The target is a BON domain-containing protein from a Gammaproteobacteria bacterium.

Target sequence: MVGSEGRTIGEYTDDRGIHTIVKVRLIKEASILARRINVDVHKGVVTLYGRVRSESERRRAKELVVTVKGVTTVEDRLLVRP

Starting antibody Fv, numbered sequentially along each chain: VH: EVKLHQSGAELVNPGASVKISCKAPGYILLIDPVEWVKQRPGHGLEWIGEILALTDDTNYNEKFKDKATFTADTSSNTAYMQLSSLTSDDSAVYYCAKDMSGYWGQGTTVTVSS VL: DIELTQSPSSMYASLGERVTITCKASQDIYGFVNWFQQKPGKSPKTLIYHTDRLKDGVPSRFSGSGSGQDYSLIISSLEFEDMGIYYCLQTLELPLTFGGGTKLELK

Predicted complex (target, then binder):
């Protein structure tokens, strides 16, 4: 299947797909309040912004994102605010 | 440029209810908060509240908690806002948006007859 | 609730002029400010999120800055298509709150 922007068959990790996978992973992670984390994806760059309760929650969010296929960079704009 | 589709304009009597729909292609709408915003002529923008359907999270602006009710239908990837006990103060354009950094719907005009 | 005060409430500016619109919060909002443009008869359009992040497809003449309680939207060289109303929004805490808007008109 060829994507609408000339991508080859099998490389279907556009920004919309990356955003969906990231959101689902954050929603499923019990240690994260997913509502408080906003996600923007632009050409494989994922920006995380919002509030987390601890540095460990911040690290966990970034860990989940960096493993998503198609992610080139994670821009961390999270505020740690208990 | 609008990627969210809202239901059409409503002309209603005082005391009635309306239900506004907000839909996007695919199912990504319901994995993000769907935000609801009111705009009256000359009154700017007011946040009504939000729903994140997959976690069953709703948050209402206290000003609207007795006015608005949010629901969603995951099978149709559609979010809804019901406005109840309508008065002339509820006459406005209502927008949905996919979180506050994303896309907005085209707006739904609600006119409450006097 | 966090209140946002926009200045000016309206203004006239000439093509090519540098325009600055300000948004002052009633408390520190730690950069949790978004900016929107609304043209007549249209829905709002996101320009900038989280202080200075330019949304995809927004012209580079738009930029944002600020910290603490004080934030700005800057149009480096005004174009005809930039007419409309500009709103800031704080996203730090619920309820989310908008500024009162700034109407931008050409001289």

All structures and binding outcomes here are computed, not measured.

Heavy-chain Ile31, in CDR-H1, packs against Thr20 and Lys23 on a target helix. If I31M were built, would it be expected to outbind the starting design?

Prediction: Probably not; it would fall short. Methionine trades both contacts for target Val24. The shorter, branched isoleucine likely fits this surface better.

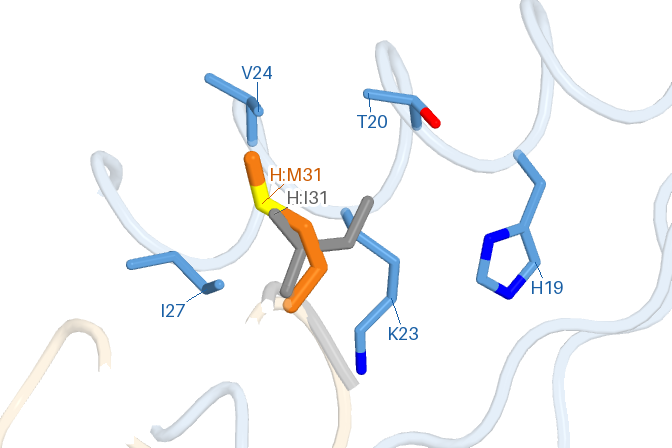
Heavy-chain I31M near target Thr20, Lys23 and Val24, with the old side chain gray, the new one orange and target residues blue. Only one of the repeated predictions is pictured each time, with dashes for its possible hydrogen bonds; the text goes by what most predictions agree on, which may be fewer bonds.

Heavy-chain Pro33 rests on target Arg35, while light-chain framework Tyr49 hydrogen-bonds to target Asp40 and packs against it and target Tyr49. What does heavy-chain P33T with light-chain Y49R mean for binding?

Prediction: Unaltered binding. Threonine only grazes Arg35, and arginine forms a salt bridge with Asp40, perhaps offsetting the lost packing.

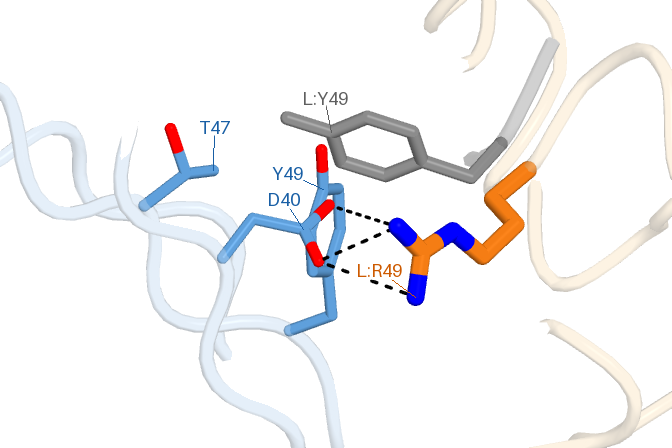
Light-chain Y49R beside target Asp40, Thr47 and Tyr49.

Heavy-chain Asp99, in CDR-H3, has no lasting target contact. Does D99G strengthen the modelled hold?

Prediction: No, binding stays roughly where it was. Glycine makes no contact either, and hydrogen bonds elsewhere to target Tyr49 and Arg77 disappear without evident cost.

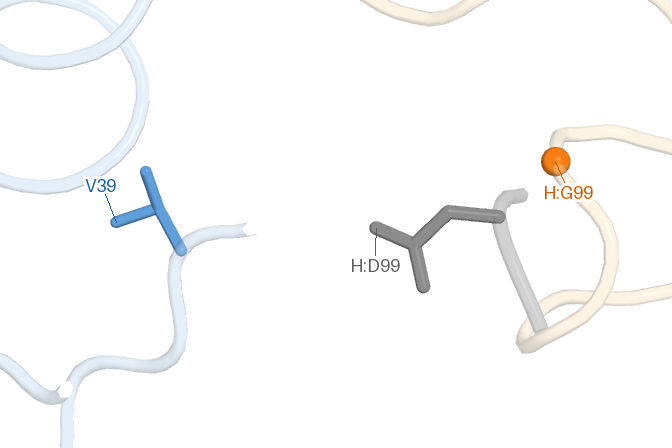
Heavy-chain D99G near target Val39.

Heavy-chain Tyr27, in CDR-H1, just brushes target Thr20. Is Y27R predicted to bind more tightly than the incumbent, still the starting design?

Prediction: No, binding is essentially unchanged. Arginine finds no steady partner, and the ring probably contributed little.

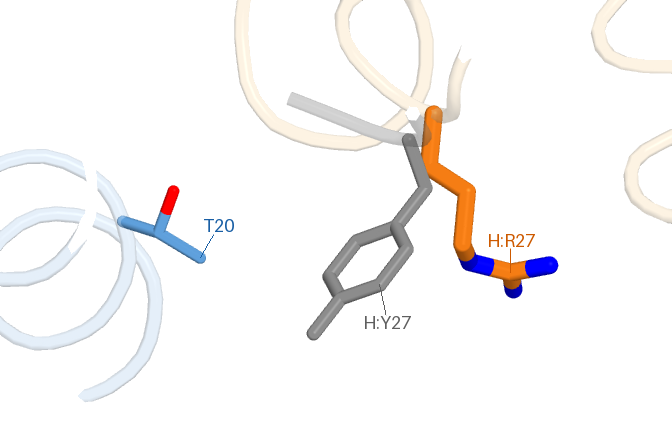
Heavy-chain Y27R near target Thr20.

Heavy-chain Pro33 lies against target Arg35, Thr55 in CDR-H2 grazes target Ile27, and Asp99 touches nothing steadily. Would heavy-chain P33N/T55I/D99G be expected to beat the incumbent?

Prediction: Most likely, yes, and it becomes the incumbent. Asn33 hydrogen-bonds to the backbone of Arg35, which proline cannot do, and Ile55 gives Ile27 a hydrophobic partner. Heavy-chain Leu52 also reaches Ile27, and heavy-chain Asp57 pairs with Arg35. Gly99 remains out of contact and was neutral alone, so the other two replacements are likelier contributors.

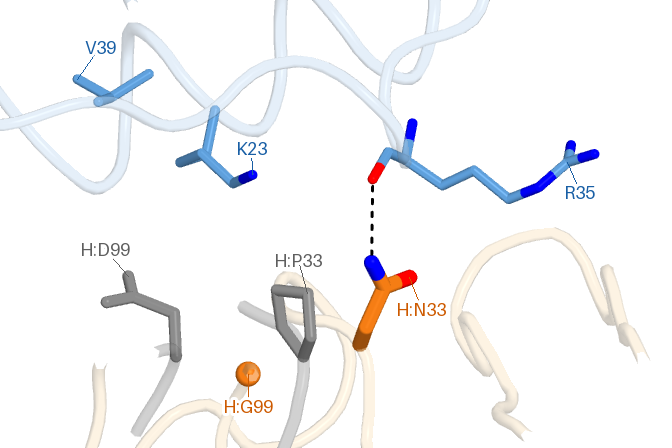
Heavy-chain P33N/D99G with target Lys23, Arg35 and Val39.

Heavy-chain Asp32 forms a salt bridge with target Lys23, and light-chain Phe32, in CDR-L1, covers target loop residues Gly50, Arg51 and Leu79. How does heavy-chain D32S with light-chain F32E affect binding?

Prediction: Reduced binding. Serine loses the bridge, and glutamate exchanges the ring's packing for a hydrogen bond to the Gly50 backbone. Either loss could be responsible.

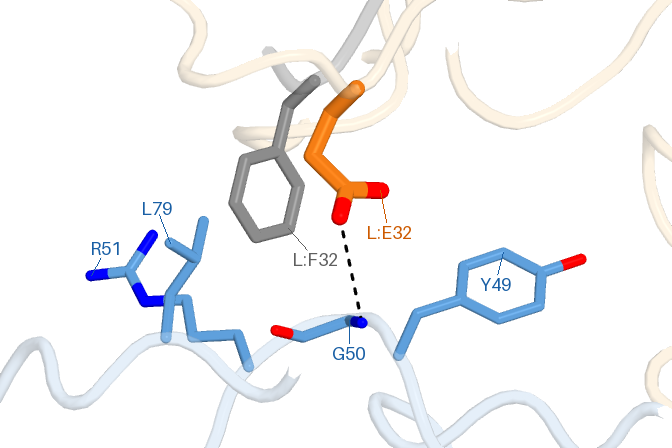
Light-chain F32E beside target Gly50, Arg51 and Leu79.

In CDR-H3, heavy-chain Met100 has no steady contact and Ser101 now only skims target Tyr49. Does M100G/S101N strengthen the predicted hold?

Prediction: Yes, it strengthens binding, and both replacements carry forward. Gly100 lightly touches target Asn38 and Tyr49, and Asn101 brushes target Asp40 and Tyr49. Such faint contacts do not explain the gain.

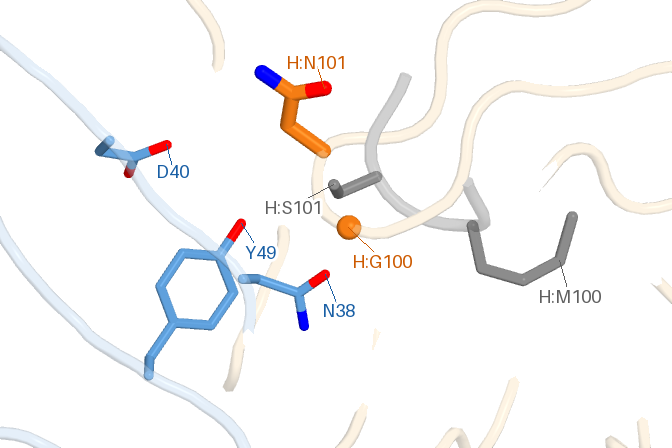
Heavy-chain M100G/S101N facing target Asn38, Asp40 and Tyr49.

Heavy-chain Asp32 pairs with target Lys23, Asn33 holds the Arg35 backbone, and Gly100 skims the target's strands. Is heavy-chain D32H/N33P/G100M predicted to bind more tightly than the incumbent?

Prediction: No; binding is far weaker. Histidine merely grazes target His19 and Lys23, proline packs on Arg35 without the hydrogen bond, and methionine makes no contact. Losing two polar anchors together is the likely cause.

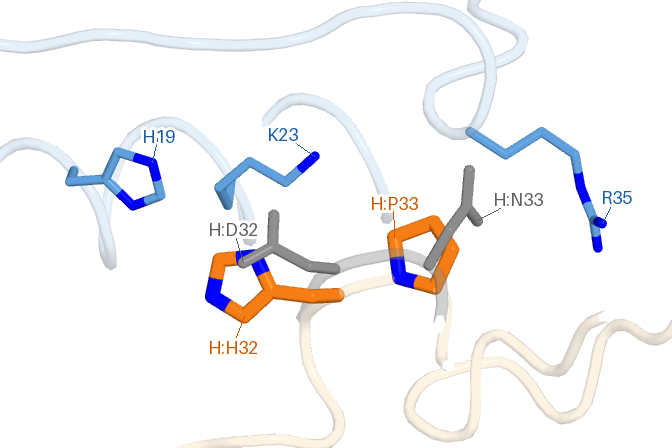
Heavy-chain D32H/N33P with target His19, Lys23 and Arg35.

Light-chain Leu92, in CDR-L3, packs against target Arg81 and makes backbone hydrogen bonds with target Arg36 and Arg51. Would L92N, if built, be expected to outdo the incumbent?

Prediction: Probably not; it would fall short. Asparagine hardly touches Arg51 or Arg81, and neighbouring light-chain Glu93 loses its salt bridge to Arg81. Leucine's nonpolar bulk may suit arginine's long hydrocarbon stem.

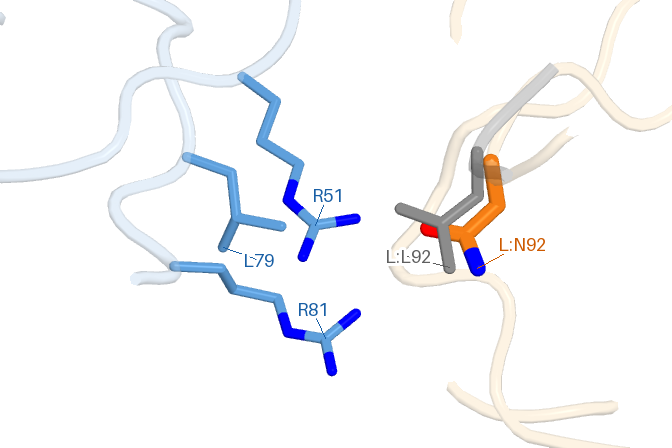
Light-chain L92N near target Arg51, Leu79 and Arg81.

Heavy-chain Tyr27 now brushes target His19, and light-chain Phe32 lies on target Gly50 and Leu79. What follows from heavy-chain Y27N with light-chain F32I?

Prediction: Reduced binding. Asparagine grazes Thr20, and isoleucine keeps both of the ring's partners, so the direct contacts explain little. Since position 27 tolerated arginine, suspicion falls on losing the flat ring, though this step cannot isolate it.

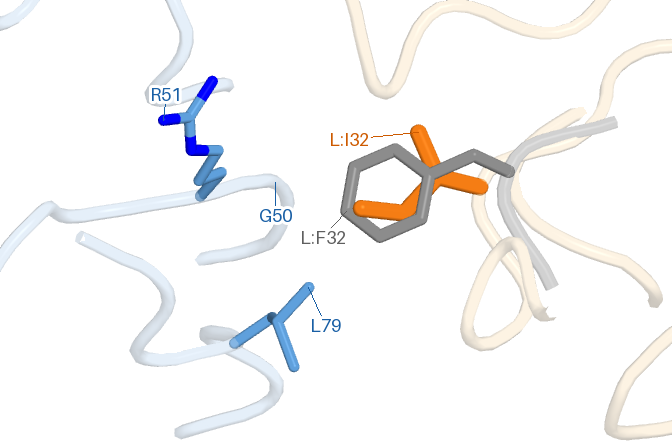
Light-chain F32I against target Gly50, Arg51 and Leu79.

Light-chain Leu94, in CDR-L3, has only a glancing contact with target Arg35. Does L94N strengthen the computed hold?

Prediction: Yes, it strengthens binding and joins the incumbent. Asparagine itself makes no steady contact. Instead, heavy-chain Glu50 packs on Arg35, heavy-chain Leu52 reaches target Ala34, and heavy-chain Ile31 gains a backbone hydrogen bond with Lys23. The benefit may be indirect, through better seating of the heavy chain.

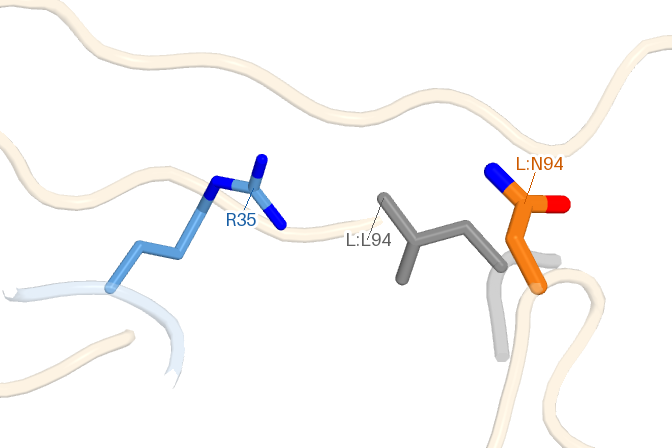
Light-chain L94N near target Arg35.

Light-chain Leu92 still packs against target Arg81 and makes a backbone hydrogen bond with Arg51. Is L92G expected to bind more tightly than the incumbent?

Prediction: No; binding is weaker. Glycine retains the hydrogen bond but loses the packing. Together with L92N, this suggests that the leucine side chain matters.

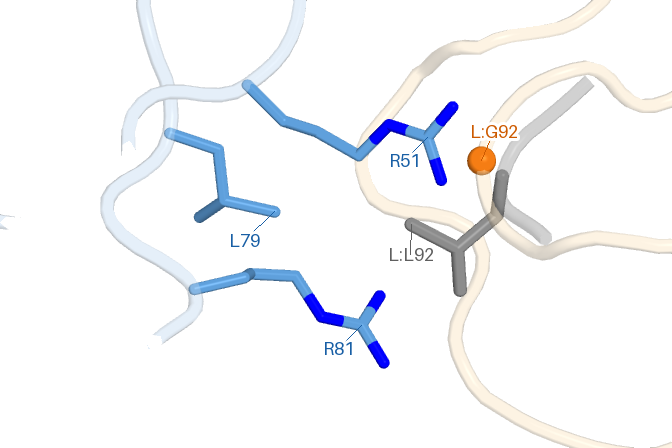
Light-chain L92G near target Arg51, Leu79 and Arg81.

Heavy-chain Ile28 grazes target Thr20, and light-chain Phe32 covers Gly50, Arg51 and Leu79. Light-chain Arg53, in CDR-L2, pairs with target Asp40 and packs on Thr47, close to the like-charged Arg77. Would heavy-chain I28Y with light-chain F32T/R53K be expected to surpass the incumbent?

Prediction: Probably not; it would fall far short. Tyr28 and Thr32 make no steady contacts. Lysine leaves Asp40 for target Glu75, hydrogen-bonds to Thr47 and packs on Arg77. Uncovering the Gly50 patch is a plausible cause, though the other replacements may contribute.

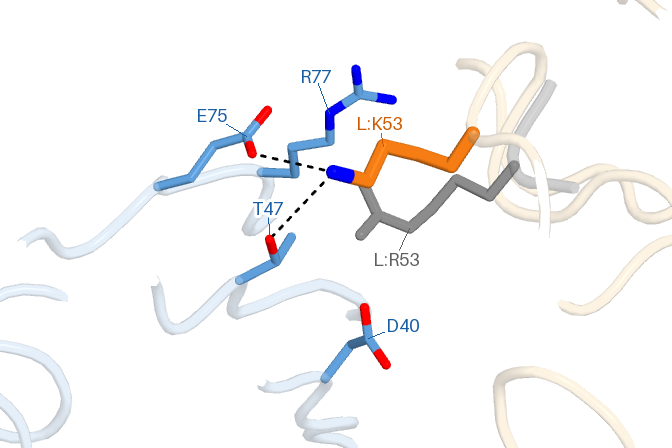
Light-chain R53K among target Asp40, Thr47, Glu75 and Arg77.

Heavy-chain Gly100 lightly touches target Asn38 and Tyr49. What does G100M alone do to binding?

Prediction: Unaltered binding. Methionine makes no steady contact, while heavy-chain Asn101 gains a hydrogen bond to target Tyr49. The earlier CDR-H3 gain may therefore owe more to Asn101. Glycine stays.

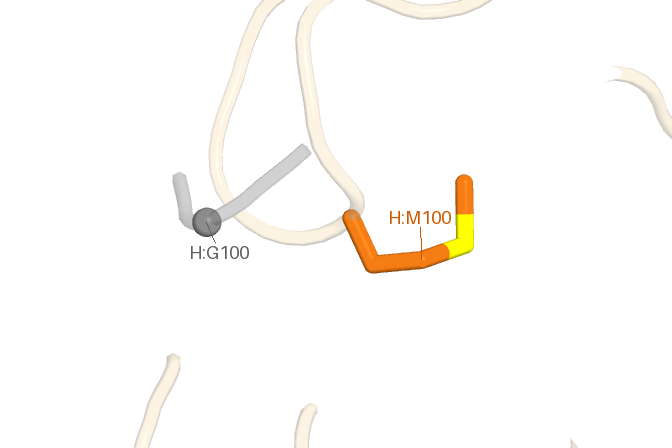
Heavy-chain G100M, with the old binder laid onto the new pose and no target residue close enough to draw.

Light-chain Tyr49 hydrogen-bonds to target Asp40 and packs against it and target Tyr49. Does Y49F strengthen the modelled hold?

Prediction: No, binding stays roughly where it was. Phenylalanine keeps the packing without the hydrogen bond, so the hydroxyl seems dispensable. Tyrosine stays.

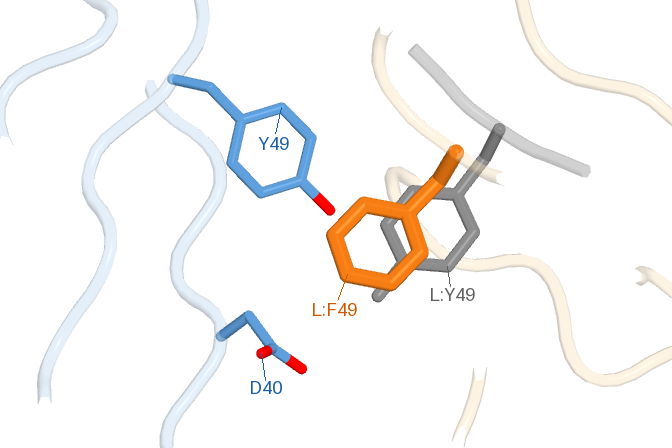
Light-chain Y49F beside target Asp40 and Tyr49.

Heavy-chain Asn33 packs on target Arg35 and hydrogen-bonds to its backbone, while Gly100 skims Asn38 and Tyr49. Is heavy-chain N33P/G100M predicted to bind more tightly than the incumbent?

Prediction: No; binding is far weaker. Proline scarcely reaches Arg35, methionine makes no contact, and heavy-chain contacts with target Arg16, Lys23 and Ala34 drop away. Because G100M alone was neutral, N33P is the likely cause, probably through losing the backbone anchor.

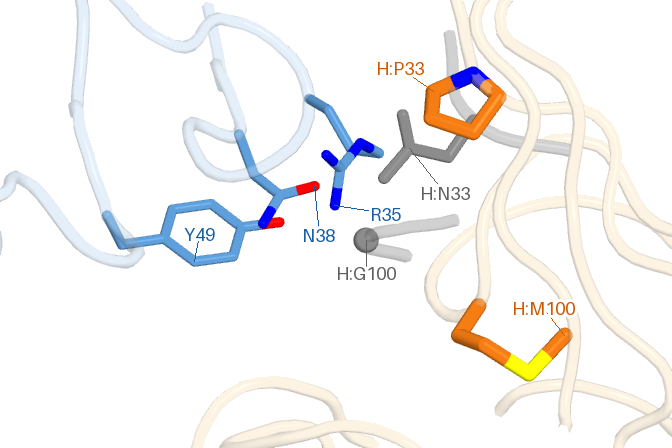
Heavy-chain N33P/G100M with target Arg35, Asn38 and Tyr49.

The best design overall carries heavy-chain P33N/T55I/D99G/M100G/S101N and light-chain L94N. It is predicted to bind far better than the start, with a confidently modelled interface.

Final sequence: VH: EVKLHQSGAELVNPGASVKISCKAPGYILLIDNVEWVKQRPGHGLEWIGEILALIDDTNYNEKFKDKATFTADTSSNTAYMQLSSLTSDDSAVYYCAKGGNGYWGQGTTVTVSS VL: DIELTQSPSSMYASLGERVTITCKASQDIYGFVNWFQQKPGKSPKTLIYHTDRLKDGVPSRFSGSGSGQDYSLIISSLEFEDMGIYYCLQTLENPLTFGGGTKLELK

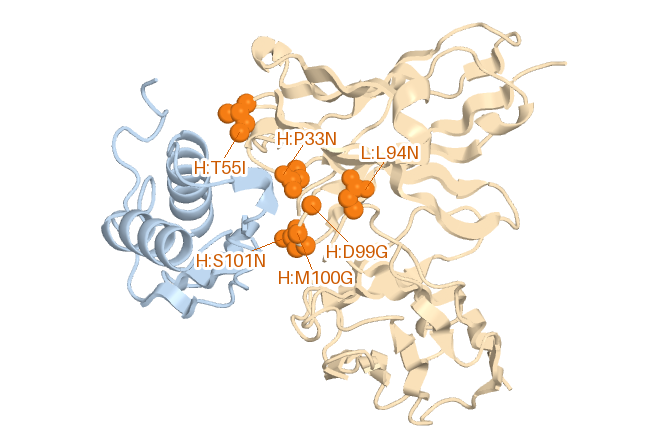
The final complex, with the target pale blue, the binder pale orange and side chains that differ from the start as orange spheres.

So what does this target want? On its helices, the predictions favor heavy-chain Asn33 bonded to the Arg35 backbone, with acidic Glu50, Asp57 and Asp32 meeting target Arg35 and Lys23. Branched hydrophobic side chains at heavy-chain 31, 52, 54 and 55 surround target Ile27.

Across the target's strands and loops, they favor light-chain Phe32 over Gly50, Arg51 and Leu79, and light-chain Leu92 and Glu93 against Arg81. Either tyrosine or phenylalanine serves at light-chain 49. Asparagine is favored at light-chain 94 and probably heavy-chain 101, despite little direct contact.

Above all, the predictions argue against proline at heavy-chain 33. They also disfavor methionine at heavy-chain 31 and small or polar residues at light-chain 92. Giving up heavy-chain Asp32 or light-chain Phe32 looks risky, although each was only ever replaced alongside other changes.